# Tuning a nanobody against an Imm33-like domain-containing protein

The target is an Imm33-like domain-containing protein from Gammaproteobacteria.

Target sequence: MTKEQILLCEKYSTEYYGIDFDQKVGIALQTLESEPLHALRHVDEKGTSGWFIWGGEFKDDSEFFQSLCGVHLHKYCPHILKYLALKPGYRIMIDRKGFEDIWFDNELIS

Starting nanobody, numbered sequentially along the chain: QVQLVESGGGLVQAEGSLRLSCLVSGDVPSIILAGWYRQAPGKQREFVARIGFFGATKYADSVRGRFTISKDNSKKTLYLQMGSLQPEDTAVYYCRLLSLRAYWGQGTQVTVSS

Structure prediction before any mutation:
């Protein structure tokens, strides 16, 4: 639990819902240099955080996402980390110039 | 675009079995979550089963132990094996895919007679 994660959850008036270090995320590793960065969180289940992360355009490709343990995220996508305590249902779109769009989508948790 | 076509519904006697299929065709997106929902007349649509990107499954309590969800990525098909069917399982069954947004099939009728 970090100060940035707590402040972000307070900003959006939502509970802190962190991930465990050994939980998996889906991540499109080859896209992370592209902006905006995107993430969405569906319901978490055993061994998974529910997070899916990519940069730029989403590709219609069954191999778009790779599995990554959350403990390694700081090496690949440190800018996303402060958002990852948002509960299932949240979507994120950000860039490195200060753009931030965060919203809740009930279809992620249905 | 993406099309979801359910099949395998029909009329079956109580304690019988059916296998539903959901064929995914068109520009198939990366699928984060796939599942089955059902709606009986006069009731709201309810969750039945889902399978995640990493293979984890979850079932509604009312169907646990009787239904099995599975997928075949090479055939782009989602399945629901339904066993020990009861009249209370009578409903229109819908498949649903979650990618960037949700996609729904048109539904297939399952009717369980006593």
């Amino acid at each position: 639990m970090t100060k940035e994660q707590i402040l972000l959850c307070e900003k959006y008036s939502t509970e802190y819902y962190g991930i465990d270090f050994d939980q998996k995320v889906g991540i499109a590793l080859q896209t992370l240099e592209s902006e905006p960065l995107h993430a969405l969180r569906h319901v978490d289940e055993k061994g998974t955080s529910g997070w899916f992360i990519w940069g730029g355009e989403f590709k219609d490709d069954s191999e778009f996402f790779q599995s990554l343990c959350g403990v390694h995220l700081h090496k690949y996508c440190p800018h996303i980390l402060k958002y990852l305590a948002l509960k299932p249902g949240y979507r994120i779109m950000i860039d490195r110039k200060g753009f931030e769009d965060i919203w809740f989508d009930n279809e992620l948790i249905s | 675009q993406v099309q979801l076509v359910e099949s395998g519904g029909g009329l079956v006697q109580a304690e019988g079995s059916l296998r539903l299929s959901c064929l995914v065709s068109g520009d198939v997106p990366s699928i984060i979550l796939a599942g089955w929902y059902r709606q009986a007349p006069g009731k709201q649509r309810e969750f039945v089963a889902r399978i995640g990107f990493f293979g984890a499954t979850k079932y509604a309590d009312s169907v646990r132990g009787r239904f099995t969800i599975s997928k075949d990525n090479s055939k782009k098909t989602l399945y629901l094996q339904m066993g020990s069917l009861q009249p209370e399982d009578t409903a229109v069954y819908y498949c649903r895919l979650l990618s960037l947004r949700a996609y729904w099939g048109q539904g297939t009728q399952v009717t369980v007679s006593s």

Every structure and every change in binding described here is a computer prediction rather than a measurement.

## 1. p.Ser30Leu

Problem: What does p.Ser30Leu do in the binder's CDR1?

Solution: The modelled interface improves. Serine rests against target Phe58 and Phe65 and hydrogen-bonds to the Asp61 backbone. Leucine gives up that bond but also reaches target Phe64, suggesting that this aromatic cluster suits a nonpolar partner. This mutant becomes the parent, the design that new mutants are built on and compared with.

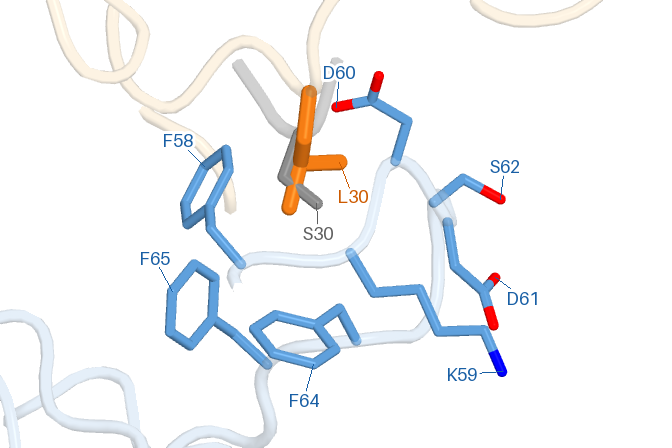
p.Ser30Leu, with the old side chain gray, the new one orange, and target residues including Phe58, Asp61, Phe64 and Phe65 blue. In every panel, a dashed line is a polar contact in that particular model; the text counts only contacts that most of the models share.

## 2. p.Ala102Pro

Problem: How does CDR3 respond to p.Ala102Pro?

Solution: The modelled interface deteriorates, so alanine stays. Both residues touch target Glu107, but only alanine makes a backbone hydrogen bond to it. Proline has no amide hydrogen to donate, which may explain the setback despite a new salt bridge between binder Arg96 and the same glutamate.

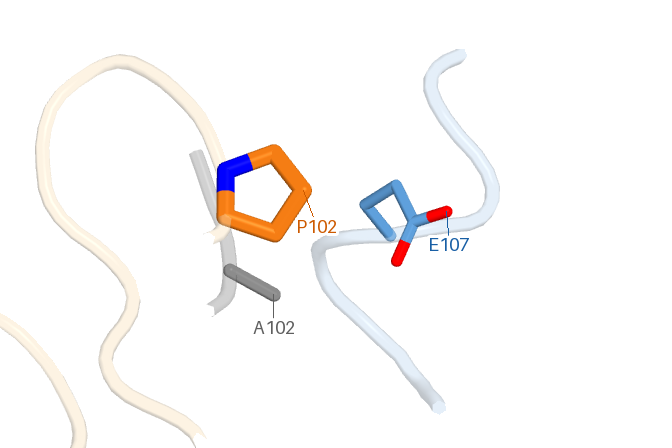
p.Ala102Pro beside target Glu107.

## 3. p.Leu98Arg

Problem: What follows when p.Leu98Arg adds a positive charge to CDR3?

Solution: The modelled interface deteriorates sharply, and leucine is kept. Leucine lies against target His42 and Leu108, whereas arginine leaves both to touch Glu107 and form a salt bridge with Asp105. The charge pair apparently cannot make up for the lost nonpolar packing.

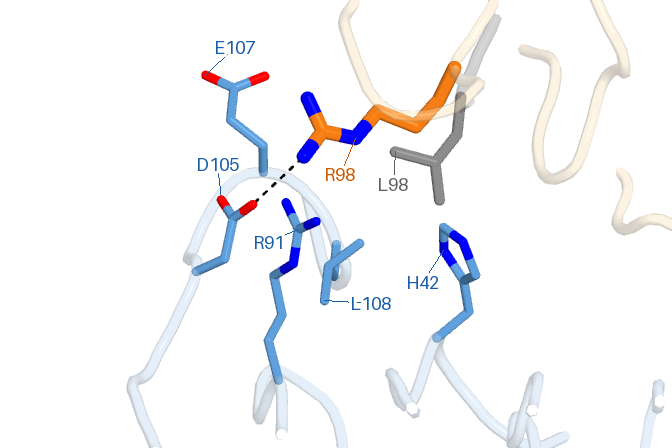
p.Leu98Arg among target His42, Asp105, Glu107 and Leu108.

## 4. p.Phe54Asn

Problem: How does p.Phe54Asn, exchanging a ring for an amide in CDR2, fare?

Solution: A large deterioration of the modelled interface follows. Binder Phe54 spans target Gly26, Phe52, Phe65, Gln66 and Ser67, a surface that a small polar group probably cannot cover. The mutant has no reliably predicted placement, and the parent stands.

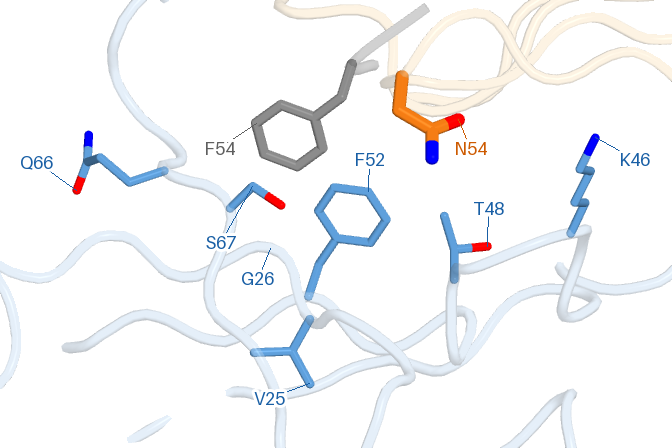
p.Phe54Asn near target Gly26, Phe52, Gln66 and Ser67.

## 5. p.Leu30Trp

Problem: What happens when p.Leu30Trp gives CDR1 an aromatic side chain?

Solution: The modelled interface deteriorates severely, so leucine remains. Its contacts with target Phe58, Phe64 and Phe65 give way to an arrangement too uncertain to interpret. Tryptophan is also hydrophobic, so its size or shape is the likely difficulty.

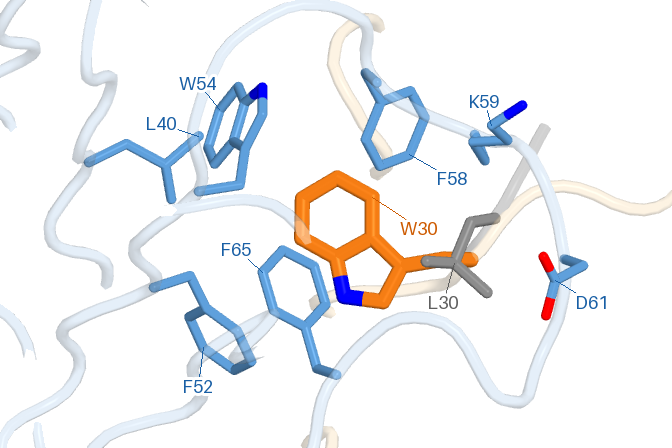
p.Leu30Trp with target Phe52, Trp54, Phe58 and Phe65.

## 6. p.Pro29Tyr

Problem: What is the effect of p.Pro29Tyr, next door in CDR1?

Solution: The modelled interface holds about level. Proline only grazes target Asp60, while tyrosine leans on it and adds a backbone hydrogen bond. Shifts elsewhere may offset this, as binder Phe54 loses target Phe65 and Gln66. The substitution is not carried forward.

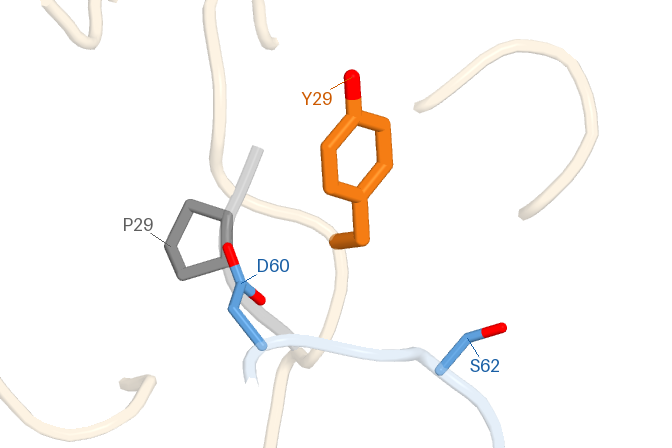
p.Pro29Tyr near target Asp60 and Ser62, with the old binder overlaid on the new pose.

## 7. p.Leu98Asn

Problem: How does an uncharged amide perform in CDR3, with p.Leu98Asn?

Solution: The modelled interface deteriorates greatly, and the parent is retained. The mutant cannot be positioned with confidence. Asparagine is close to leucine in size, which points to polarity as the mismatch with the site at target His42 and Leu108.

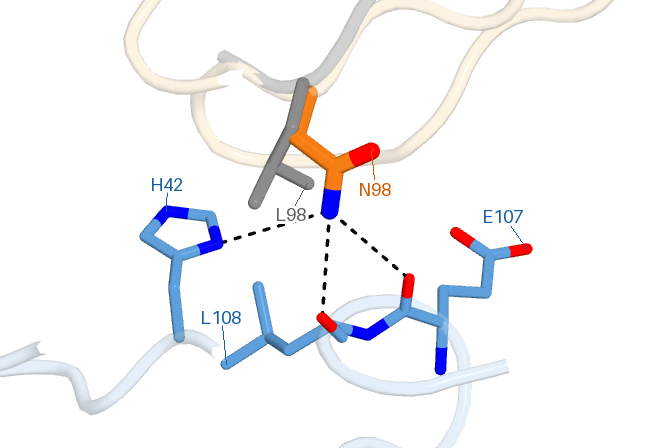
p.Leu98Asn beside target His42, Glu107 and Leu108.

## 8. p.Leu30Arg

Problem: What does the long, flexible side chain of p.Leu30Arg do in CDR1?

Solution: It brings a steep deterioration of the modelled interface, with no dependable binding geometry. Placing a charge where leucine meets the target's phenylalanines probably costs too much in lost hydration. Leucine stays.

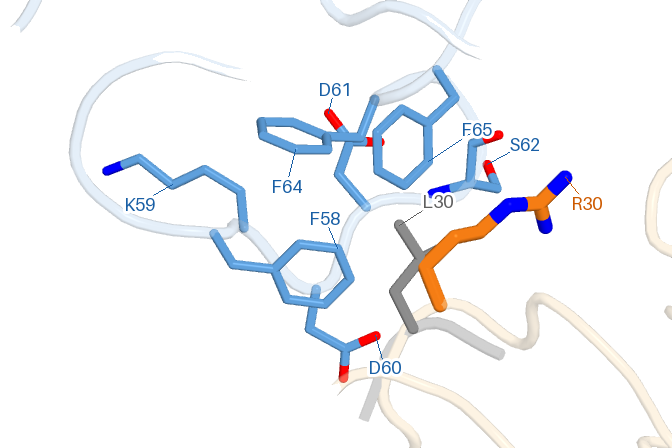
p.Leu30Arg with target Phe58, Asp60, Asp61, Phe64 and Phe65.

## 9. p.Pro29Gly

Problem: What comes of removing a CDR1 side chain through p.Pro29Gly?

Solution: The modelled interface improves, making this the new parent. The contacts do not explain why: glycine, like proline, only brushes target Asp60, and binder Asp27 now lies near that like charge. Extra backbone freedom may help the loop settle.

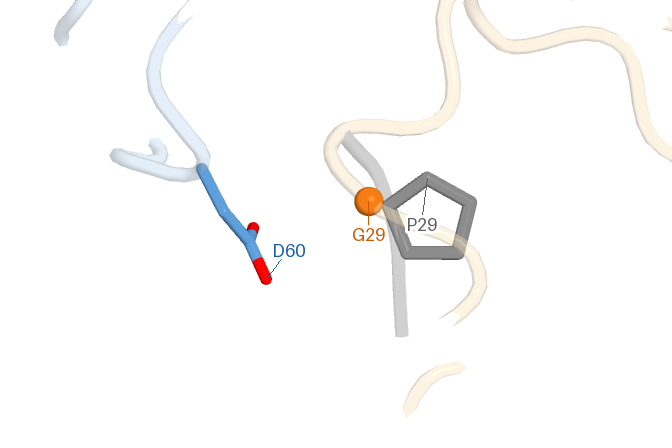
p.Pro29Gly next to target Asp60.

## 10. p.Phe53Gln

Problem: How does CDR2 take to p.Phe53Gln?

Solution: The modelled interface deteriorates heavily, and the substitution is dropped. In the parent, the ring sits against target Phe52 and Phe65. No trustworthy placement emerges for the mutant, plausibly because a polar amide is a poor replacement for aromatic packing.

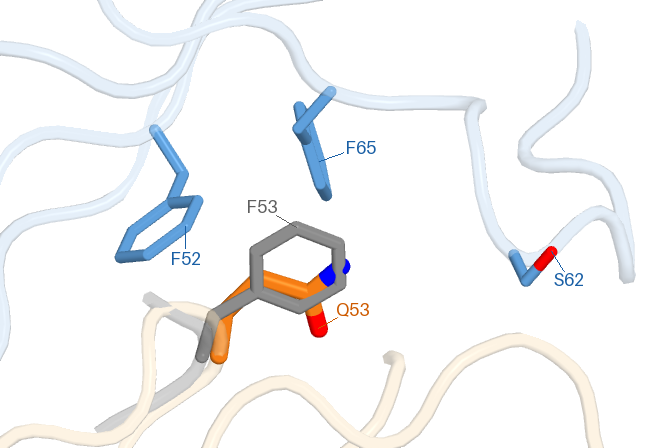
p.Phe53Gln near target Phe52, Ser62 and Phe65.

## 11. p.Leu98Lys

Problem: Where does p.Leu98Lys, in CDR3, leave the design?

Solution: The modelled interface deteriorates drastically, and the parent is unchanged. The mutant's contacts are uncertain. Lysine has a hydrocarbon stem, but it is unbranched and ends in a charge, so it probably cannot reproduce leucine's fit against target His42 and Leu108.

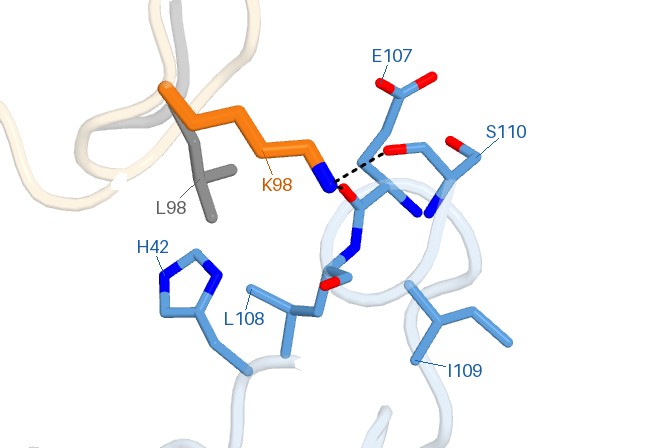
p.Leu98Lys among target His42, Glu107, Leu108 and Ser110.

## 12. p.Leu30Ser

Problem: With binder Gly29 in place, what does the CDR1 reversion p.Leu30Ser do?

Solution: The modelled interface deteriorates, so leucine is kept. Serine still touches target Phe58 and gains hydrogen bonds to the backbone of Lys59 and Asp61, but loses Phe64 and Phe65. Covering those rings again seems worth more than the polar bonds.

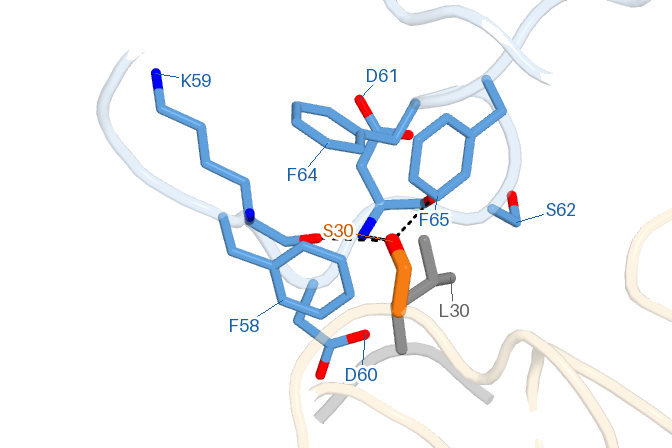
p.Leu30Ser with target Phe58, Lys59, Asp61, Phe64 and Phe65.

## 13. p.Phe54Ser

Problem: What results when p.Phe54Ser puts a hydroxyl group in CDR2?

Solution: There is a major deterioration of the modelled interface, and phenylalanine remains. As with asparagine, the binder's placement becomes doubtful. Both results suggest that the surface around target Phe52 and Phe65 needs a broad nonpolar partner.

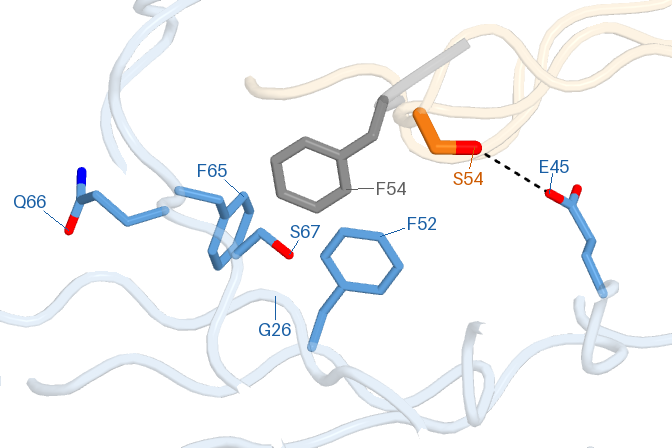
p.Phe54Ser near target Gly26, Phe52, Phe65, Gln66 and Ser67.

## 14. p.Val28Ile

Problem: What does one extra carbon in CDR1, from p.Val28Ile, do?

Solution: The modelled interface improves, and this mutant takes over as parent. Neither residue touches the target consistently, so the contacts offer no explanation. An indirect effect on loop shape is possible.

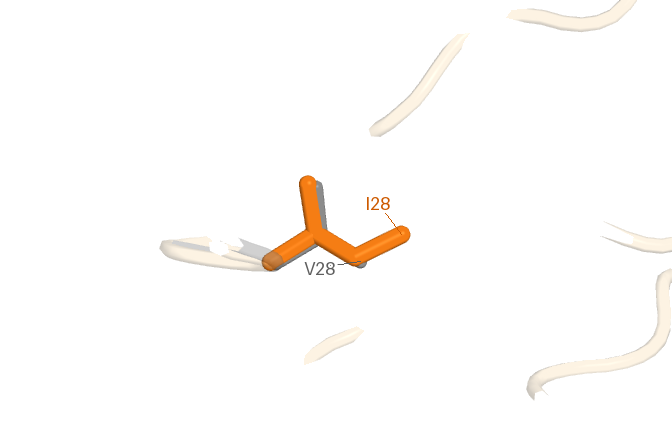
p.Val28Ile, with no target residue close enough to draw.

## 15. p.Arg96Lys

Problem: How does p.Arg96Lys, trading one positive residue for another in CDR3, compare?

Solution: The modelled interface fares about the same, so arginine is retained. Both residues touch target Ser110 and hydrogen-bond to the Glu107 backbone. Lysine adds a bond to the target's Ser110 backbone while binder Ala102 loses its bond to Glu107, perhaps an even exchange.

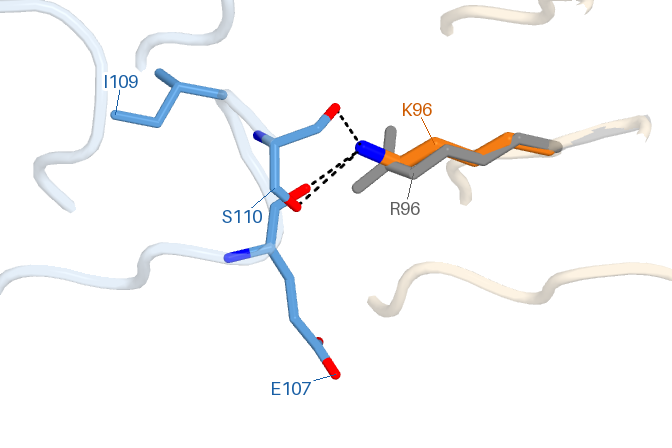
p.Arg96Lys beside target Glu107, Ile109 and Ser110.

## 16. p.Arg96Asn

Problem: What about a shorter, neutral side chain there, with p.Arg96Asn?

Solution: The modelled interface deteriorates, and the parent stands. Asparagine loses arginine's contacts with target Glu107 and Ser110 and finds no lasting replacement. It probably lacks the reach that arginine and lysine share, and their charge may matter too.

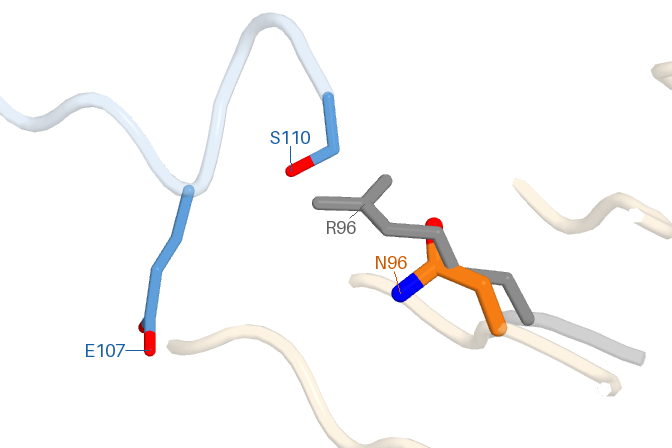
p.Arg96Asn with target Glu107 and Ser110.

## 17. p.Leu98Ser

Problem: How does the compact side chain of p.Leu98Ser behave in CDR3?

Solution: The modelled interface deteriorates sharply, so leucine stays. Serine only skims target His42 and misses Leu108, and binder Ile32 shifts from target Leu40 toward Phe58. Serine appears too small and polar to fill leucine's place.

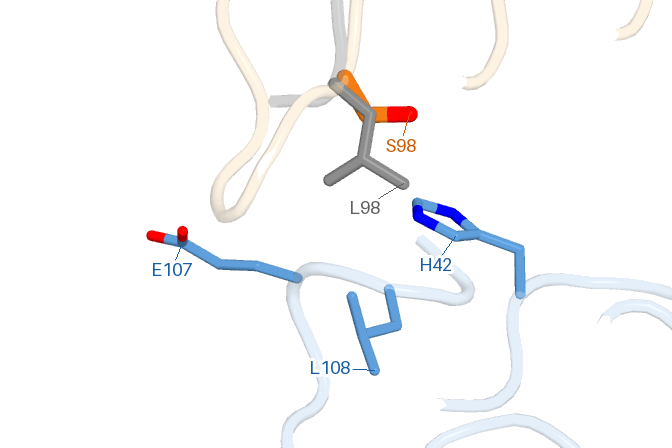
p.Leu98Ser near target His42, Glu107 and Leu108.

## The resulting design

The best design is p.Val28Ile/p.Pro29Gly/p.Ser30Leu. Its modelled interface is greatly improved over the start and is predicted with confidence.

Final sequence: QVQLVESGGGLVQAEGSLRLSCLVSGDIGLIILAGWYRQAPGKQREFVARIGFFGATKYADSVRGRFTISKDNSKKTLYLQMGSLQPEDTAVYYCRLLSLRAYWGQGTQVTVSS

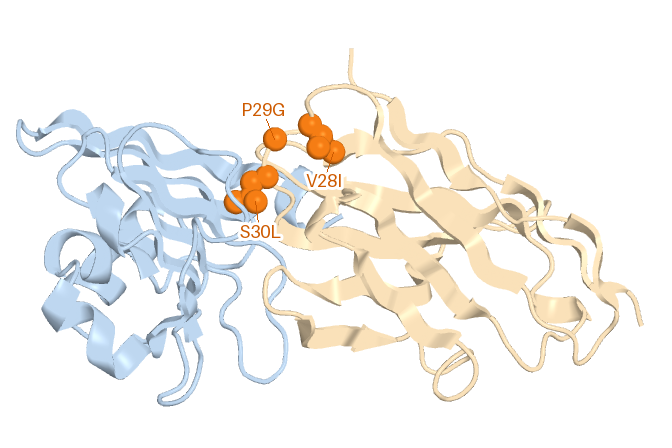
The final complex, with the target pale blue, the binder pale orange and the side chains changed by p.Val28Ile/p.Pro29Gly/p.Ser30Leu as orange spheres.

## What this target wants from a binder

The predictions favor nonpolar coverage of the target's aromatic surface. That means a medium aliphatic residue, binder Leu30, against target Phe58, Phe64 and Phe65, and the rings of binder Phe53 and Phe54 against target Phe52 and Phe65. They also favor binder Leu98 against target His42 and Leu108. Binder Ile32 and Leu100 add packing, and binder Arg50 and Lys76 pair with target Glu45 and Asp60 respectively, though no mutant tests these positions.

Near the target's C-terminus, the predictions favor a long, positive hydrogen-bond donor at binder position 96 and alanine over proline at 102. In CDR1 they favor Ile28 and Gly29, for reasons the contacts leave open.

The changes to avoid, by these predictions, are polar residues at binder positions 53 and 54, polar or positively charged ones at 30 and 98, tryptophan's bulk at 30, and a short neutral side chain at 96.